Q: The target is a TIGR04211 family SH3 domain-containing protein from Pseudomonas: MSLSRRIPAALSPFQNRVIGACLLGGLLAAGAPAQAEEATGNARWVSDSLTTFVRSGPTDGYRIVGTLTSGQKVELLGTQGNYSQVRGENGSTVWIPSRDLQEVPGQAERLPQLEQKVAALTAELDGINDTWKTRVQGMQETLDTRKKLIDELQAARSNLDAELGKARSDLRAGQ
The starting design is a 79-residue minibinder: GFFELIASIVMSMLDFLDKAEEFLDLIESENPEKAKKYKKQVEELRKEIDDFATNNGDDIEKLKELVKKLDDFLDDFLN

Structure prediction before any mutation:
């Protein structure tokens, strides 16, 4: 029996389907449904779209006193009208337009976290791949050895059966 | 990469099952009931691998379950 006749036809469809399924699965995972559930308490993030000016009070009439960087994490202290009062990491309190805050982390923070997770999973798969391929190689050697032994035993049995049949025939003819 | 490794593992599983089935064809005349039993297990494993490749191709925990099932089959089959 030849292994070569089955390998080319069986490999192409599976390889294409596995690759396609992984890409589609990865795209679905990027639309994480848990984003809203992770945004709890007073934590907020400055919007990804731009650097935002912050003010000393809760309206456009107050003086601009600084900026916050896109995607920066802040603590929500309260809201008045269209402005929210926030505390930055340095402990200072300022007012930012409420439309410039979001309850989920920005993409700049999430991309490195996702890249790190993919790298960890890839390393794990590399170990599994190496271990499994070594095991398959060992199995092939064992099956080859057993195949040779089976062929030898079948040949020996066939010879003994022929010898027995001849002995039985000779015995009947002598009688 | 990640997806290439998954594909590599899946193809090595299918290669293993092809070789196991070839051996089962060899012993079928001497022990047809044993050959029938293991051929059924090979076919069931092929269906699980096909389902993984079609529906679960990025689920590493499902892949690890498949590796364990193939490993258990190999231990039973060779002993």
């Amino acid at each position: 029996m030849s292994l070569s006749r089955r390998i080319p036809a069986a490999l192409s469809p599976f390889q294409n389907r596995v690759i396609g399924a992984c890409l589609l699965g990865g795209l679905l995972a990027a639309g994480a449904p848990a984003q809203a559930e992770e945004a709890t308490g007073n934590a907020r993030w400055v919007s990804d779209s731009l650097t935002t000016f912050v003010r000393s009070g809760p309206t456009d009439g107050y003086r601009i006193v600084g900026t916050l960087t896109s995607g920066q994490k802040v603590e929500l202290l309260g809201t008045q009208g269209n402005y929210s009062q926030v505390r930055g990491e340095n402990g200072s309190t300022v007012w930012i337009p409420s439309r410039d805050l979001q309850e989920v982390p920005g993409q700049a923070e999430r991309l490195p976290q996702l890249e790190q997770k993919v790298a960890a999973l890839t390393a794990e798969l590399d170990g599994i791949n190496d271990t499994w391929k070594t095991r398959v190689q060992g199995m092939q050697e064992t099956l080859d050895t057993r195949k040779k032994l089976i062929d030898e035993l079948q040949a020996a049995r066939s010879n003994l059966d022929a010898e027995l049949g001849k002995a039985r025939s000779d015995l009947r003819a002598g009688q | 990469g990640f997806f290439e490794l998954i594909a590599s593992i899946v193809m090595s599983m299918l290669d293993f099952l092809d070789k196991a089935e070839e051996f089962l064809d060899l012993i079928e005349s001497e022990n047809p009931e044993k050959a029938k039993k293991y051929k059924k297990q090979v076919e069931e494993l092929r269906k699980e691998i096909d389902d993984f490749a079609t529906n679960n191709g990025d689920d590493i925990e499902k892949l690890k379950e498949l590796v364990k099932k193939l490993d258990d089959f190999l231990d039973d089959f060779l002993n």
Where do they meet?

A: Mainly along a helical stretch of the target, where the binder's first and third helices cover nonpolar residues such as L125, W132, M139 and L143, flanked by charged ones such as E124 and R135. Residues numbered above 100 are the target's, and lower ones are the binder's unless stated. All structures and binding outcomes here are computed, not measured.

Q: With the start as the reference, what about E to N at position 30 and V to I at position 67? E30 forms a salt bridge with R157, and V67 grazes I128 and W132.

A: Predicted affinity holds steady. N30 only brushes Q154, and I67 makes the same faint contacts as valine, so that salt bridge seems dispensable. The reference stays.

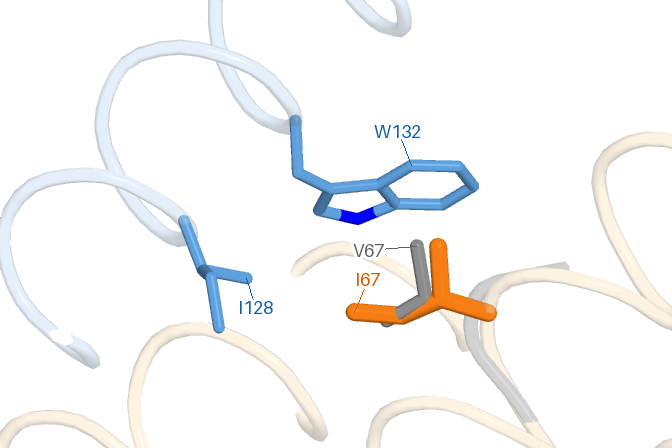
V to I at position 67 near I128 and W132, with the old side chain gray, the new one orange and target residues blue. The close-ups each come from a single predicted structure, whose polar contacts are dashed; a bond that most other predictions lack is treated as absent in the text.

Q: And F to L at position 16 with K to L at position 64? F16 rests on W132 and M139, while K64 touches I128 and pairs with E124.

A: This mutant underperforms badly in silico and has no reliable pose. Losing the aromatic ring, the charge pair or both could be responsible.

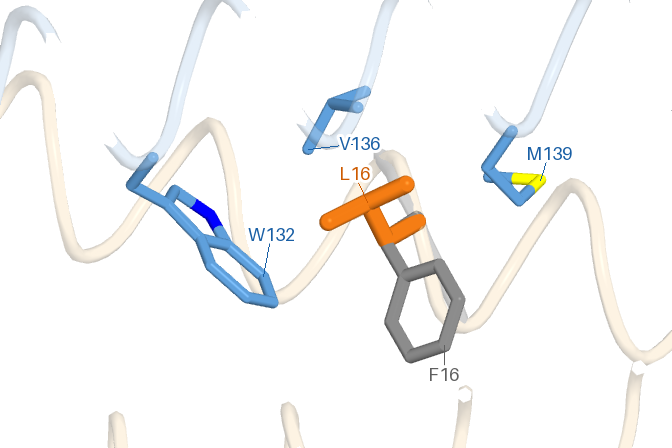
F to L at position 16, overlaid on the earlier pose with W132, V136 and M139.

Q: What about F to Y at position 23 and D to A at position 71? F23 contacts L143, R146 and I150, and D71 pairs with R135.

A: Predicted affinity falls, and the binder's placement becomes uncertain. Alanine cannot form the salt bridge, and tyrosine's hydroxyl may fit poorly, but the effects cannot be separated.

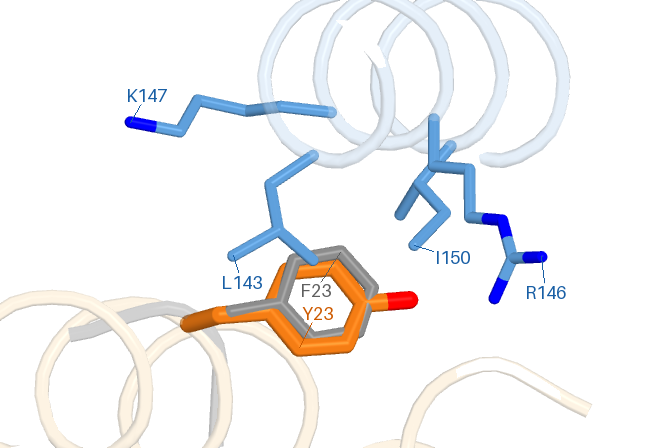
F to Y at position 23, overlaid on the earlier pose with L143, R146, K147 and I150.

Q: Next is D to N at position 15 with L to Y at position 78. D15 has no stable contact, while L78 touches M139 and L143 and hydrogen-bonds to R146 through the backbone.

A: The pair is predicted to weaken binding, with no dependable pose. Tyrosine may be too bulky there, though the lost charge could also matter.

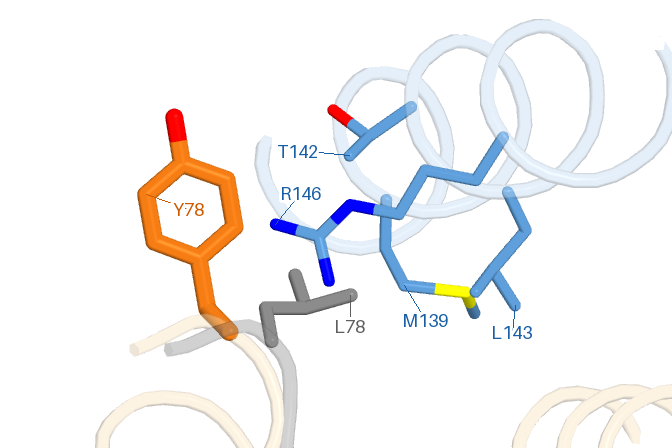
L to Y at position 78, overlaid on the earlier pose with M139, T142, L143 and R146.

Q: How about F to D at position 3 and E to K at position 30? F3 skims the target's C22, and E30 pairs with R157.

A: Predicted affinity falls sharply, and no trustworthy pose emerges. Since N30 was tolerated, the lost bridge alone is an unlikely cause. Lysine may repel nearby arginines, or aspartate may disrupt a nonpolar patch.

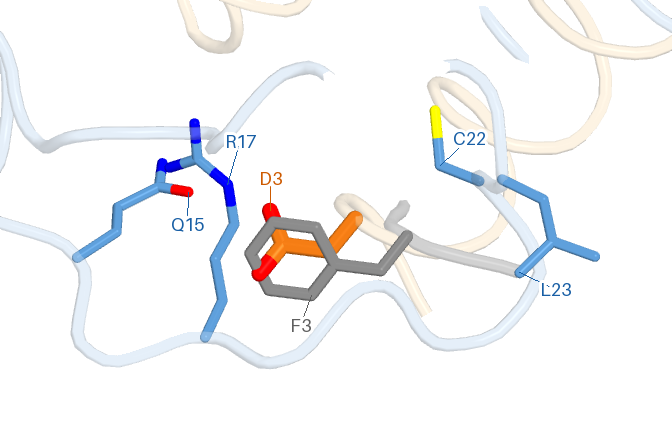
F to D at position 3, with the target's Q15, R17, C22 and L23.

Q: What about F to I at position 2 and L to M at position 78? F2 lies against L121, T122 and L125, and L78 against M139 and L143.

A: This mutant strongly outperforms in silico and becomes the reference. The binder shifts: I2 keeps only L121, M78 has no stable contact, I9 gains L125 and D15 reaches V136. The mutated residues touch less, so their contacts don't explain the gain. Perhaps the helices seat better overall, but neither mutation can be credited alone.

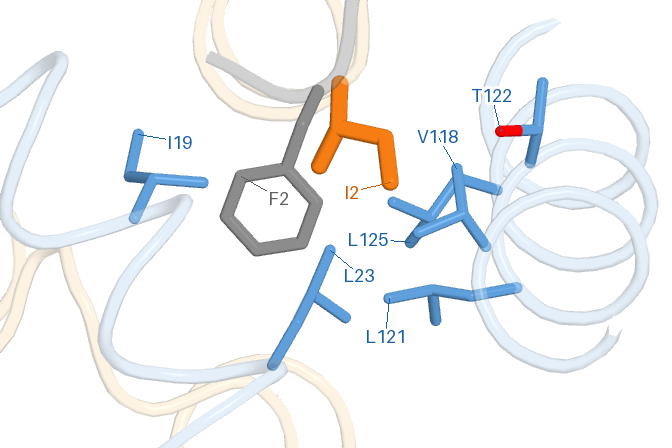
F to I at position 2, with the target's I19, L23, V118, L121, T122 and L125.

Q: And E to L at position 22 with I to F at position 27? E22 now touches L143 and pairs with K147, and I27 grazes R146.

A: Predicted affinity falls. L22 keeps L143 but loses the salt bridge, and F27 finds no partner. As the pose moves, L26 leaves R146 and K147, and E30 loses its current bridge to R146. This basic patch probably prefers acidic neighbours.

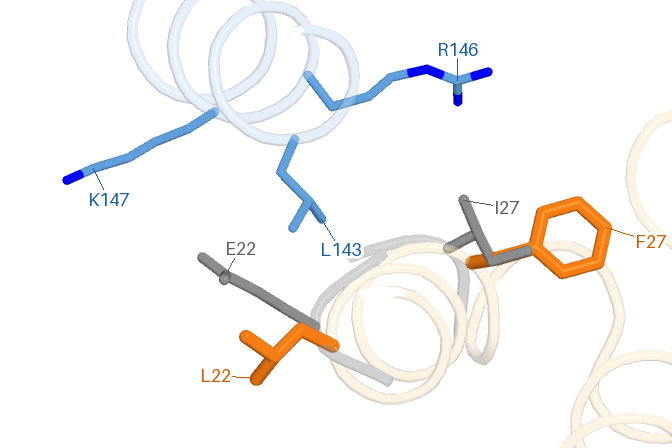
E to L at position 22 and I to F at position 27, with L143, R146 and K147.

Q: What does L to H at position 74 do? L74 leans on R135.

A: It is predicted to strengthen binding, and the mutant becomes the reference. H74 still lies against R135 and adds a hydrogen bond to it. In the adjusted pose, D71 hydrogen-bonds to W132 and M78 reaches M139. Histidine likely suits arginine by offering both a flat surface and a hydrogen-bond acceptor.

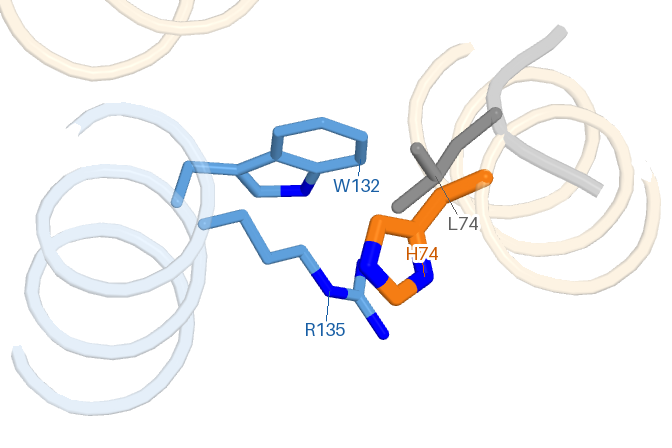
L to H at position 74, with W132 and R135.

Q: How about M to D at position 11 and L to D at position 70? M11 currently has no stable contact, and L70 touches W132.

A: Predicted affinity is essentially unchanged. D70 still touches W132, and D11 hydrogen-bonds to the target's Q15, while V10 and A53 meet the target's F14. These added contacts bring no net gain, so the reference stays.

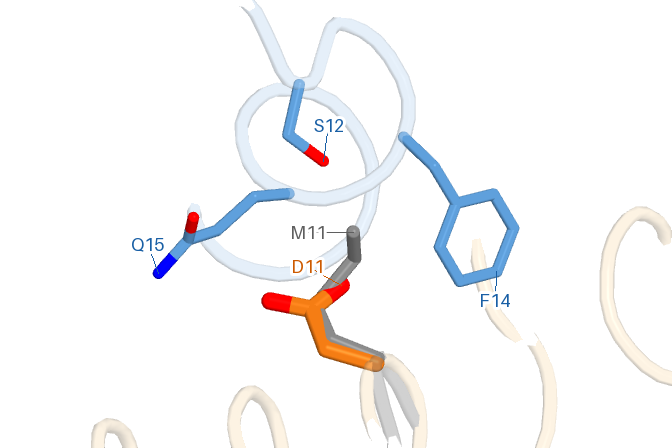
M to D at position 11, with the target's S12, F14 and Q15.

Q: What about S to D at position 12 and F to G at position 16? S12 sits against W132, and F16 spans W132, R135, V136 and M139.

A: The mutant underperforms severely in silico and cannot be placed with confidence. Glycine removes a central ring and tends to destabilize helices, while aspartate puts a charge beside W132. Both mutants lacking F16 suggest that the ring matters, though each carries another mutation.

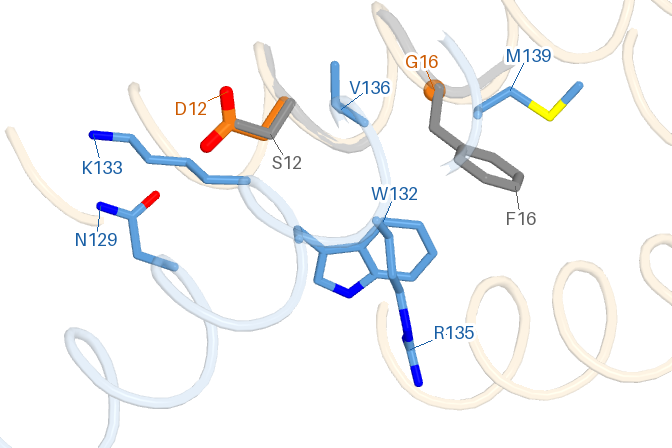
S to D at position 12 and F to G at position 16, overlaid on the earlier pose near W132, R135, V136 and M139.

Q: And S to E at position 8 with H to L at position 74? S8 hydrogen-bonds to N129, and H74 to R135.

A: Together they are predicted to weaken binding. E8 keeps N129 and adds a salt bridge to K133, but L74 cannot hydrogen-bond to R135, and the D71–W132 and M78–M139 contacts disappear. Undoing histidine's earlier gain is the likely cause.

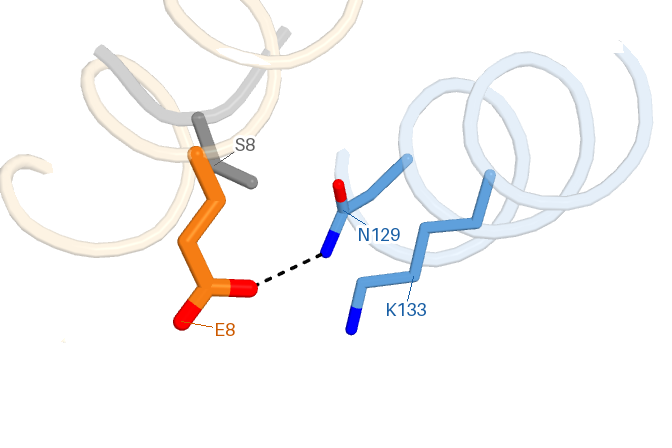
S to E at position 8, with N129 and K133.

Q: What about M to I at position 11 and D to E at position 18? Neither residue has a stable target contact.

A: The mutant performs on a par with the reference in silico, and is not kept. Neither new side chain engages the target, which probably explains the tolerance.

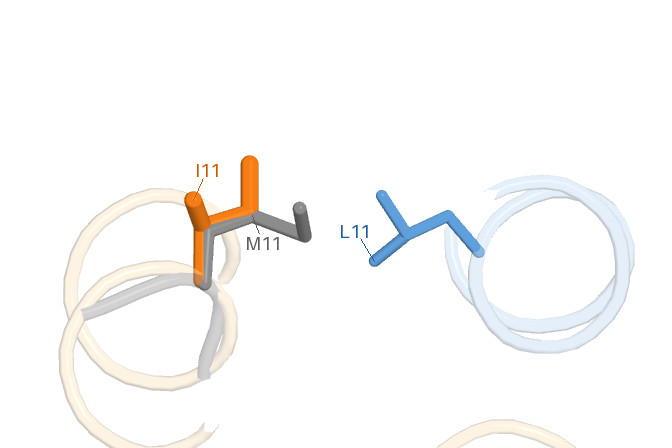
M to I at position 11, with the target's L11.

Q: How does D to L at position 71 fare? D71 hydrogen-bonds to W132 and pairs with R135.

A: Predicted affinity falls steeply, leaving no reliable pose. This lone mutation shows that the position matters, probably because leucine can make neither polar interaction. That fits the earlier decline with alanine here.

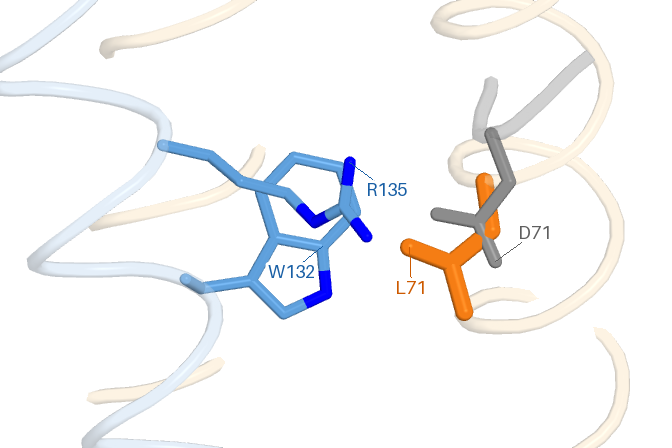
D to L at position 71, with W132 and R135.

Q: And D to W at position 15? D15 touches V136.

A: Predicted affinity hardly moves, so the reference stays. W15 also touches V136 without finding other partners, suggesting an edge position where bulk adds little.

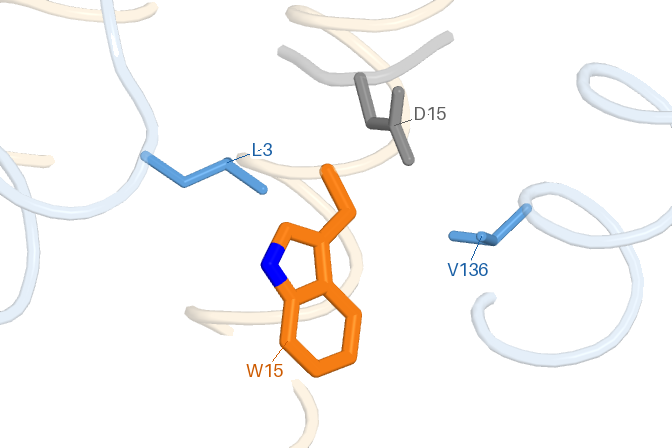
D to W at position 15, with the target's L3 and V136.

Q: What about I to S at position 9 and L to Y at position 63? I9 contacts L125, I128 and N129, and L63 just reaches L125.

A: Binding is predicted to stay about the same. S9 retains only N129, adding a backbone hydrogen bond, while Y63 and I6 settle against L125. They may make up for the lost isoleucine. The mutant is not carried forward.

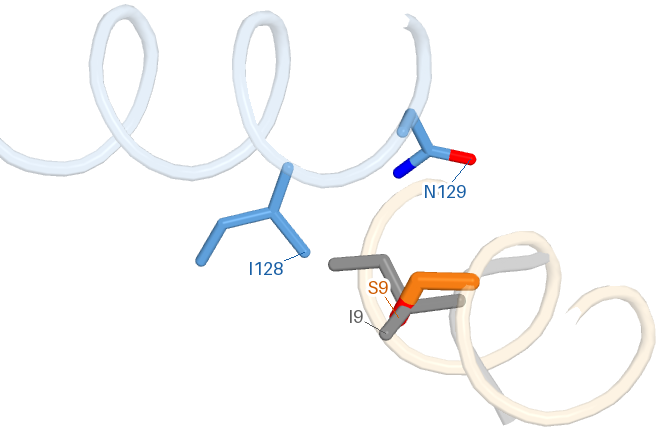
I to S at position 9, with I128 and N129.

Q: And S to E at position 8 by itself? S8 hydrogen-bonds to N129.

A: Predicted affinity stays level, and the reference stands. E8 again keeps N129 and pairs with K133, but solvent-exposed salt bridges often contribute little. This also points to the loss of H74 as the cause of the earlier paired decline.

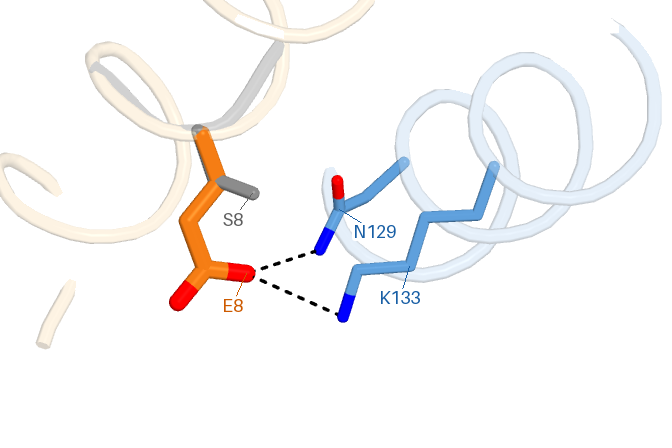
S to E at position 8, with N129 and K133.

Q: Which design is best overall?

A: The one carrying F to I at position 2, L to H at position 74 and L to M at position 78. It far outperforms the start in silico, with a confidently modelled interface.
Its sequence is: GIFELIASIVMSMLDFLDKAEEFLDLIESENPEKAKKYKKQVEELRKEIDDFATNNGDDIEKLKELVKKLDDFHDDFMN

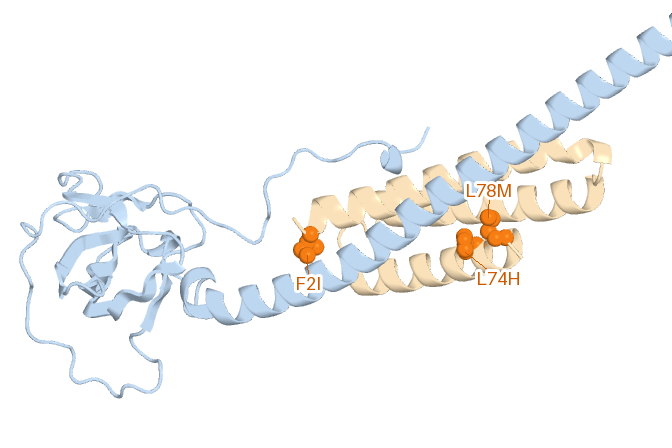
The whole final complex, with the target pale blue, the binder pale orange and the mutated side chains as orange spheres.

Q: What does this target want from a binder?

A: The predictions favor nonpolar cover along its helix: I2, L5 and I9 across V118 to N129, M13 and the aromatic F16 around W132, and F23 and L26 towards L143 and I150. I2 and M78 are favored as a pair.

The clearest evidence concerns polar partners around R135: aspartate at position 71, which also bonds to W132, and histidine at position 74. E22 and K64 supply complementary charges for K147 and E124, though their roles are not isolated.

The predictions argue against leucine at position 71 or 74 and, less conclusively, against shrinking F16 or making position 22 nonpolar. Positions 8, 11, 15 and 18 tolerate some change, but added bulk at 15 or a salt bridge at 8 brings no predicted gain.